Scientist: An arginine on a helix, among both charged and nonpolar neighbors, marks the site on this bacterial ABM domain-containing protein.

The target sequence is: MILVSIKIDVRSAKQKELEQTLAALAGRVRKETGCISSAFYREVENENALCVLEEWATQTDLDAHLESDNFRVLRGAVKLLNGPAEMSFHSVSQTQGEEAVEAARERRASGR

The starting nanobody, numbered sequentially rather than by an antibody scheme, is: EVQLVESGGGLVQAGGSLRLSCVASGITVEDHQMAWYRQPPGNERDWVATIYGDVLLYADSVKGRFTVSRDNAKNTLYLQMNSLEPEDTATYYCWDIDAEIWGQGTLVTVSS

Predicted structure:
């Protein structure tokens, strides 16, 4: 599983426009082969920051997305806004749910 | 030299329709991310629609009423505007996102 994080710093006058673009793209991206999830978030403590978070099943599926018209349109919207964007790609070997919290408590109790 | 020339604006009654054209030279519209913007009198330019490949995006205010398209043989971008309302009154601009070039605009006036 590949986790993708895109942090976009946008001038507030253009933030509504970027949010509309992201909302319109989200439905299209979620239909792409291997897209597990796609969502975007506004940073509460930095009103000029938006974060896109995506999960992709395989590197092959992600590579196809990065060459897609959907991704090209996202890049164009970011370019228009003259804001920097930071992209991070994380290869995830393991995903755990809430059981990780209990496992951490058990490790600390026994390994002290 | 890249040039975008809009045409098709005019005076129309509320509920009416217009089709705007944007004829491009110096680029191939099929290969570029293109957009329509509008500037209402005394206001900032607002995004209307974006087209790239099979990706068509619309601002919420025009969804279901406006359709963006292109004719690759004529190297022309279109904006079909239906069910026009007085708040659609604006100068409409064609924008090439990749070349960063604006057209000169075409005025649309929607009367009550």
């Amino acid at each position: 599983m590949i986790l993708v994080s895109i942090k976009i710093d946008v001038r507030s006058a253009k933030q509504k426009e970027l949010e509309q673009t992201l909302a319109a793209l989200a439905g299209r991206v979620r239909k792409e082969t291997g897209c597990i999830s796609s969502a975007f978030y506004r940073e509460v403590e930095n009103e000029n920051a938006l974060c896109v978070l995506e999960e992709w099943a395989t590197q092959t599926d992600l590579d196809a997305h990065l060459e897609s018209d959907n991704f090209r349109v996202l890049r164009g919207a970011v370019k228009l806004l003259n804001g920097p964007a930071e992209m991070s790609f994380h290869s995830v070997s393991q995903t755990q749910g809430e059981e990780a919290v209990e496992a951490a408590r058990e490790r600390r109790a026994s390994g002290r | 030299e890249v040039q975008l020339v809009e045409s098709g604006g005019g005076l129309v009654q509320a509920g009416g329709s217009l089709r705007l054209s944007c004829v491009a030279s110096g680029i191939t519209v099929e290969d570029h991310q293109m957009a329509w913007y509008r500037q209402p009198p005394g206001n900032e330019r607002d995004w209307v629609a974006t087209i790239y490949g099979d990706v068509l995006l619309y601002a919420d205010s025009v969804k279901g009423r406006f359709t963006v398209s292109r004719d690759n043989a004529k190297n022309t971008l279109y904006l079909q505007m239906n069910s026009l309302e007085p708040e659609d009154t604006a100068t409409y601009y064609c924008w090439d996102i990749d070349a960063e070039i604006w057209g000169q605009g075409t005025l649309v006036t929607v009367s009550s």

How does it sit there?

Colleague: That arginine is the target's R72, and all three binder CDRs reach it. CDR2 also covers the target's A24, L25 and V73, CDR3 reaches K79 and L80, and the framework meets E17. Every structure and outcome here is a computed estimate, presumably reasonable, but not a measurement.

Scientist: In the first trial, does D98Y in the binder's CDR3 increase binding, decrease it or leave it unchanged?

Colleague: The prediction is a decrease. D98 forms a salt bridge with the target's R72 and a backbone hydrogen bond to K79. Tyrosine replaces its charge with a bulky ring, and the variant cannot be placed reliably. The starting design remains the running best.

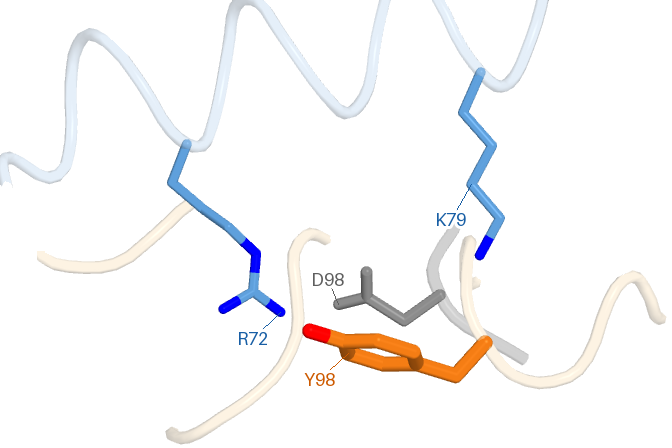
D98Y is overlaid on the earlier pose near R72 and K79, with the old side chain gray, the new one orange and target residues blue. Each close-up shows one of several predicted models, with close polar atoms joined by dashes; the discussion ignores those that don't recur across predictions.

Scientist: Is Y52L, in CDR2, a neutral change?

Colleague: No, it is predicted to be beneficial, and it joins the running best. Leucine keeps tyrosine's packing against the target's D69, R72 and V73 but gives up a hydrogen bond to R72. The binder's D31 backbone now bonds to R72, its Q33 switches from the backbone of R72 to that of V73, and its V55 leaves the target's N70. The smaller side chain may let CDR1 settle more favorably.

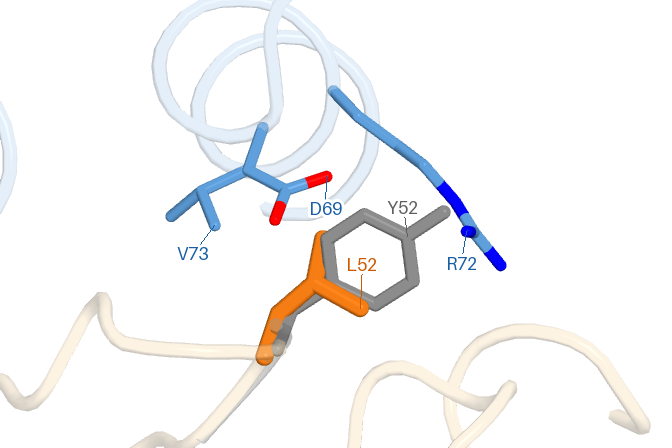
Y52L is shown with the target's D69, R72 and V73.

Scientist: Should I expect L57W, also in CDR2, to boost binding?

Colleague: No, expect a steep decline, so L57 stays. It rests against the target's T21, A24 and L25, a largely nonpolar patch that suits leucine. Tryptophan yields no dependable pose, perhaps because its rigid double ring fits that space poorly.

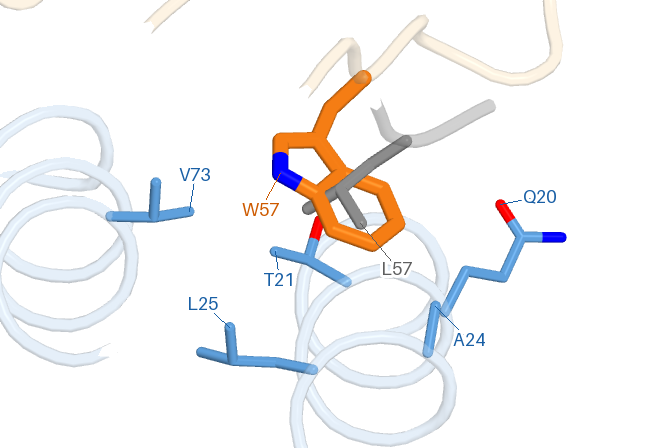
L57W is shown with the target's Q20, T21, A24, L25 and V73.

Scientist: Would you estimate that L52R improves, impairs or maintains binding?

Colleague: It likely maintains it, and the running best keeps leucine. Arginine preserves the packing and adds a salt bridge to the target's D69, but brings positive charge near R72. The binder's D31 and D98 both lose their bonds to R72, so gains and losses may cancel.

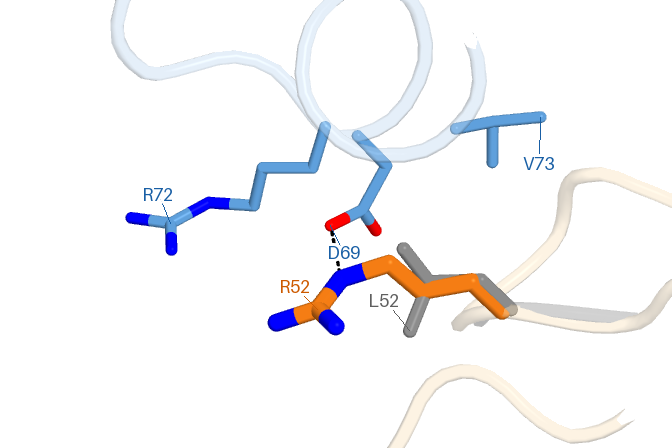
L52R is shown with the target's D69, R72 and V73.

Scientist: Does D98S weaken or strengthen the binder's grip?

Colleague: It weakens the predicted grip greatly and is dropped. Serine is small and polar but cannot replace the salt bridge to the target's R72, and the pose becomes uncertain. Tyrosine's bulk is therefore probably not the only difficulty at this position.

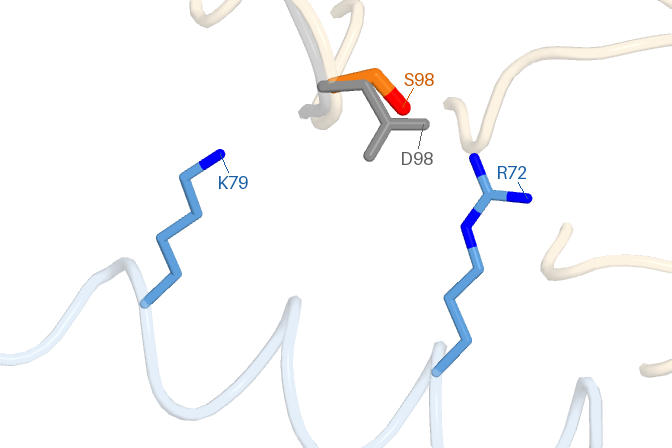
D98S is overlaid on the earlier pose near the target's R72 and K79.

Scientist: How would you classify the effect of L57S?

Colleague: As a large decrease in computed binding, so leucine stays. Serine offers little nonpolar surface to cover the target's T21, A24 and L25, and no trustworthy pose emerges. Taken with tryptophan, this suggests the patch needs a hydrophobic side chain of moderate size.

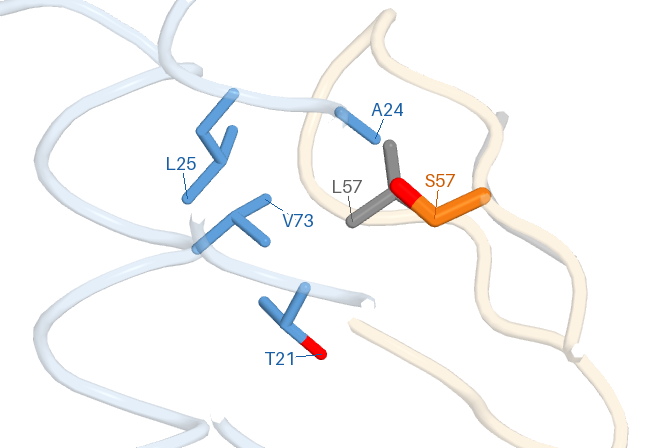
L57S is overlaid on the earlier pose near the target's T21, A24, L25 and V73.

Scientist: Is D98N neutral as far as binding goes?

Colleague: No, it is modelled as very detrimental, leaves the placement unresolved and is discarded. Asparagine has nearly aspartate's shape without its charge, which points to the negative charge opposite the target's R72 as what matters. The salt bridge may not be the whole explanation, since L52R loses it with little net effect.

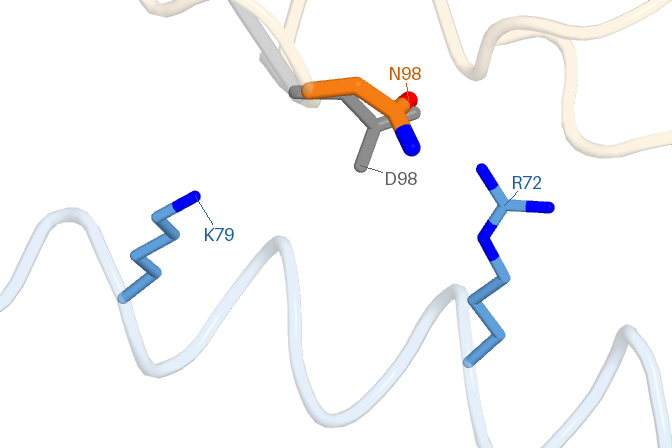
D98N is overlaid on the earlier pose near the target's R72 and K79.

Scientist: Should I expect a boost from Q33P in CDR1?

Colleague: No, a sharp decline is predicted, and Q33 stays. Glutamine lies against the target's V73 and hydrogen-bonds to its backbone, whereas proline only leans on R72. The binder's T50 takes up contact with V73 as V55 loses it, and its W102 reaches the target's L80. Those additions apparently cannot offset the missing bond or proline's constraint on the backbone.

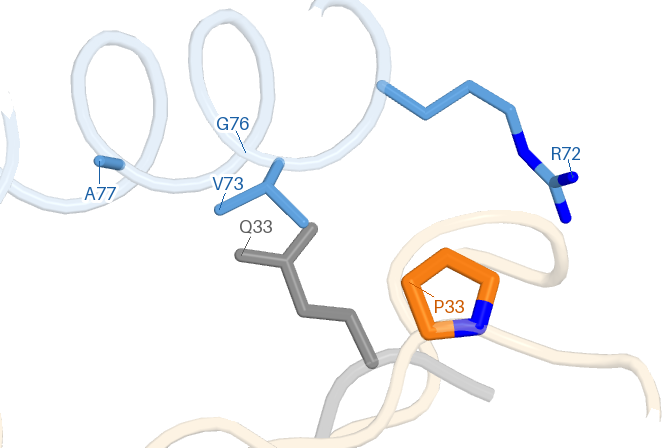
Q33P is shown with the target's R72, V73, G76 and A77.

Scientist: What is your estimate for L52I?

Colleague: It likely impairs binding severely, so L52 is retained. Leucine fits against the target's D69, R72 and V73, but its isomer gives no convincing pose. Isoleucine branches right next to the backbone, unlike leucine, tyrosine or arginine, and that shape may be awkward here.

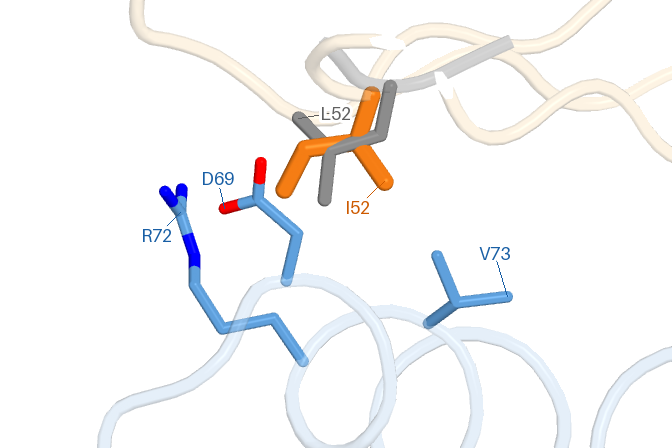
L52I is shown with the target's D69, R72 and V73.

Scientist: Does G53R, next along CDR2, loosen or tighten the grip?

Colleague: It tightens the predicted grip, and the running best becomes Y52L/G53R. Glycine only grazes the target's D69, while arginine lies against it and forms a salt bridge. This charge also comes near R72, but unlike L52R, the substitution leaves the binder's bonds to R72 intact, which may explain the net gain.

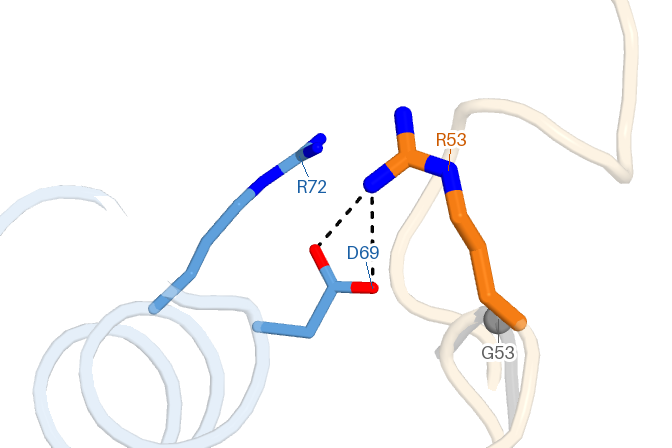
G53R is shown with the target's D69 and R72.

Scientist: With I97H in CDR3, is binding increased, decreased or unchanged?

Colleague: Increased, by prediction, making Y52L/G53R/I97H the running best. Isoleucine simply rests on the target's G76. Histidine hydrogen-bonds to that glycine's backbone, which has no side chain to shield it, and extends to L80. These contacts seem to outweigh the packing lost between the binder's E100 and the target's K79.

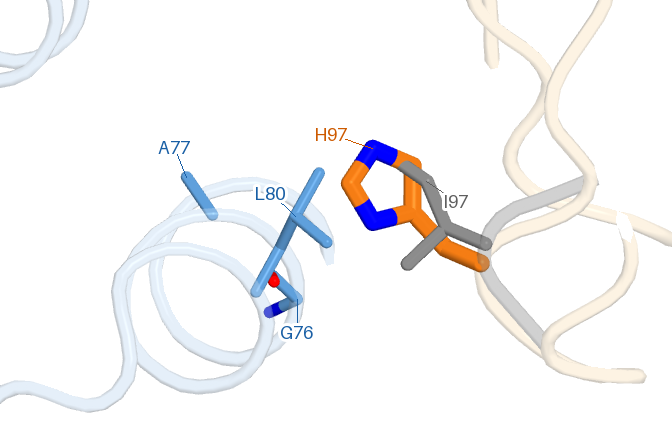
I97H is shown with the target's G76, A77 and L80.

Scientist: Is H97Y a neutral substitution?

Colleague: Yes, about neutral in the prediction, so histidine stays. Tyrosine lies across the target's G76 and L80 without the hydrogen bond, and the binder's R53 loses its packing on D69. That bond thus looks replaceable, and a ring reaching L80 may be the useful feature both residues share.

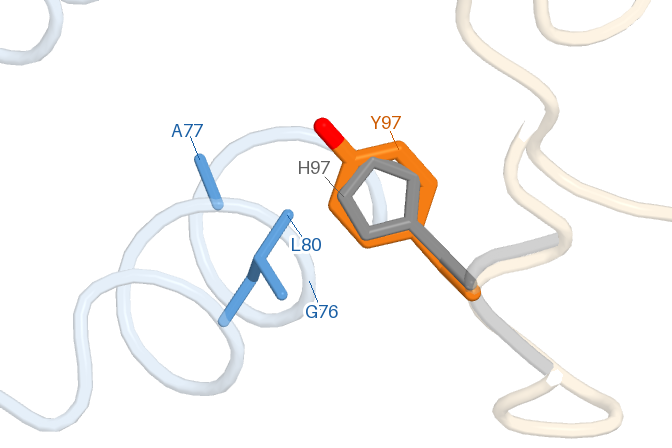
H97Y is shown with the target's G76, A77 and L80.

Scientist: Should I expect V55D, in CDR2, to boost binding?

Colleague: No, expect a large decline, and valine is kept. It nestles among the target's R28, D69 and V73. Aspartate could in principle pair with R28, but it would also put charge beside D69 and the nonpolar V73. The variant has no reliable pose, so that conflict is only an inference.

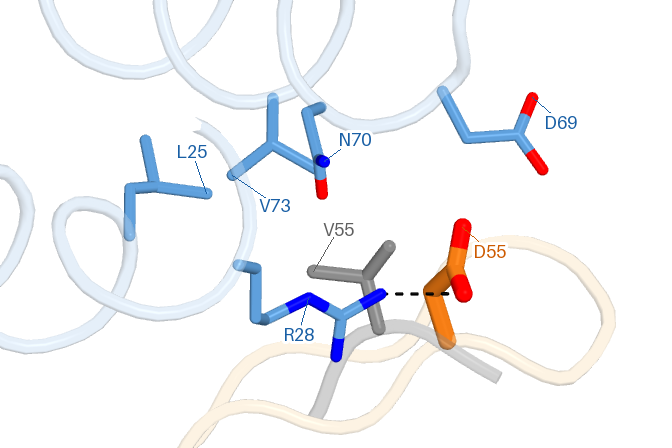
V55D is shown with the target's L25, R28, D69, N70 and V73.

Scientist: Does A59H, at the end of CDR2, improve, impair or maintain binding?

Colleague: It likely impairs it and is not carried forward. Alanine just brushes the target's Q20, whereas histidine both presses against it and hydrogen-bonds to it. The interface looks richer, so the contacts do not explain this result.

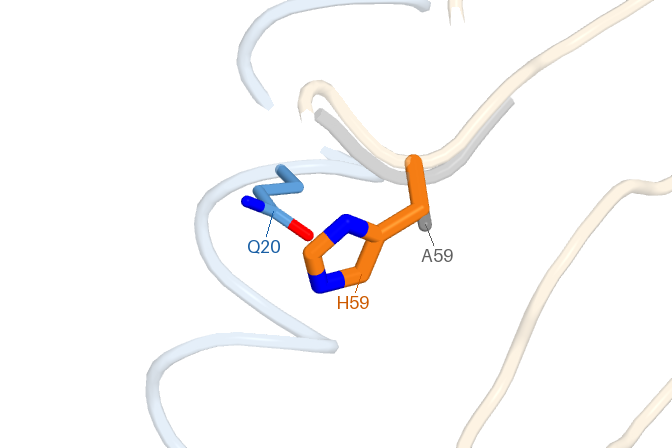
A59H is shown with the target's Q20.

Scientist: Does H32D, in CDR1, weaken or strengthen the grip?

Colleague: Neither, the modelled grip is essentially unchanged, and H32 remains. Both side chains hardly reach the target's R72, so the new negative charge forms no salt bridge. The binder's H97 and W102 gain packing on the target's G76 and L80, respectively, without evident benefit.

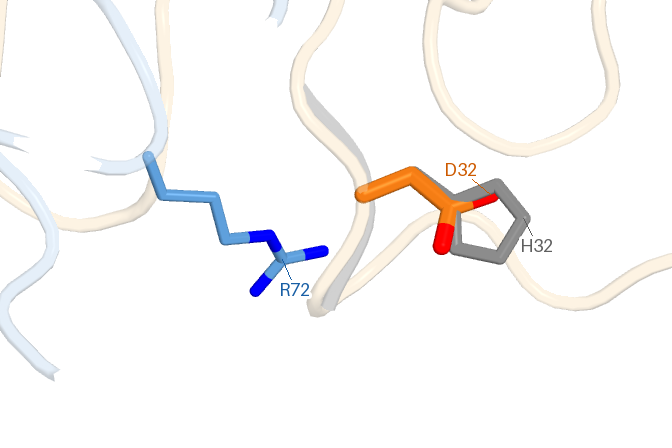
H32D is shown with the target's R72.

Scientist: How would you classify L57W on the present running best?

Colleague: As a large predicted decrease again, so it is not adopted. This time there is a pose to read. Leucine covers the target's A24 and L25, while tryptophan leaves L25, contacts T21, A24 and V73, and hydrogen-bonds to T21. The binder's W47 and H97 gain packing on Q20 and G76, but its V55 loses D69 and V73, and its D60 loses a backbone hydrogen bond to Q20. The large ring seems to make its contacts at its neighbors' expense.

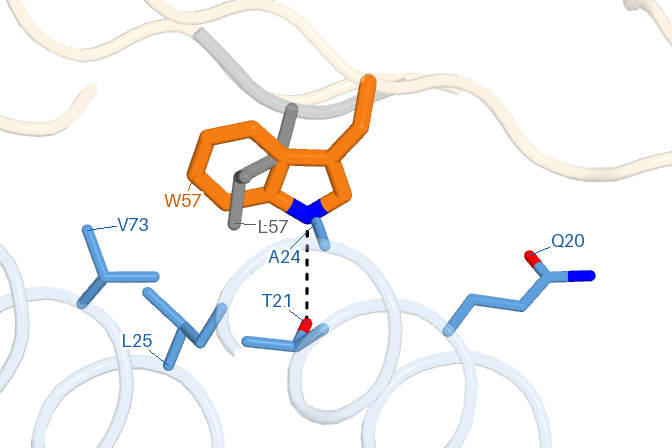
L57W is shown with the target's Q20, T21, A24, L25 and V73.

Scientist: Is V55K a neutral change?

Colleague: No, it is predicted to be strongly detrimental, and its position on the target is uncertain. Lysine replaces valine's compact packing against the target's R28, D69 and V73 with a long chain whose charge could attract D69 but repel R28. Since both charges fare badly, this spot probably favors a small nonpolar residue, and valine stays.

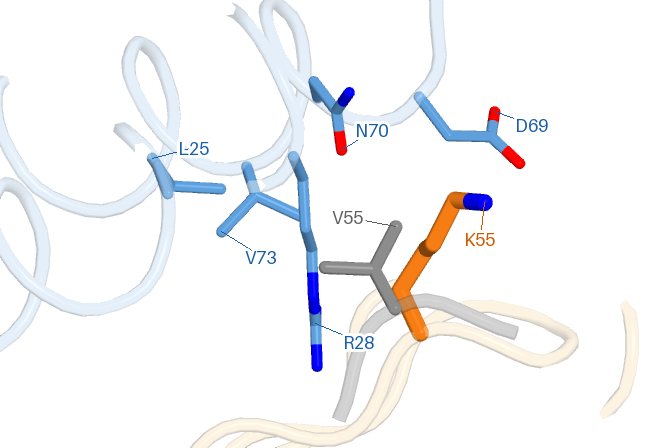
V55K is shown with the target's L25, R28, D69, N70 and V73.

Scientist: Which design is best overall?

Colleague: The one carrying Y52L/G53R/I97H, which is predicted to bind far better than the start and has a confidently modelled interface.

Its sequence is: EVQLVESGGGLVQAGGSLRLSCVASGITVEDHQMAWYRQPPGNERDWVATILRDVLLYADSVKGRFTVSRDNAKNTLYLQMNSLEPEDTATYYCWDHDAEIWGQGTLVTVSS

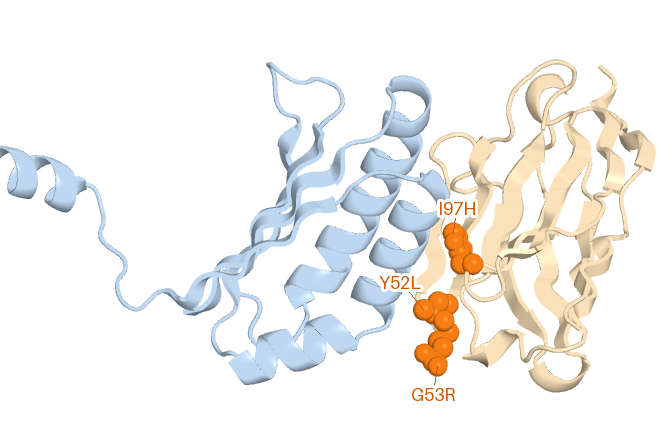
The whole final complex shows the target in pale blue, the binder in pale orange and the side chains that differ from the start as orange spheres.

Scientist: So what does this target want from a binder?

Colleague: The predictions favor well-fitted nonpolar side chains along its helices: the binder's L52 and V55 around the target's V73, and L57 over A24 and L25. They also favor complementary charges, with the binder's D98 facing R72 and its R53 facing D69. Binder position 33 suits a glutamine that bonds to the backbone of V73, and position 97 suits a histidine or tyrosine reaching L80.

The binder's Y37 and W47 also meet the target's E17, its W95 meets L80, and its D54 and E100 pair with R28 and K79, though no trial tests those positions.

On the binder, the predictions argue against removing the charge at 98, charging 55, putting tryptophan or serine at 57, or introducing isoleucine at 52, proline at 33 or histidine at 59. They favor new contacts that leave the neighboring ones intact, although even that does not guarantee a gain.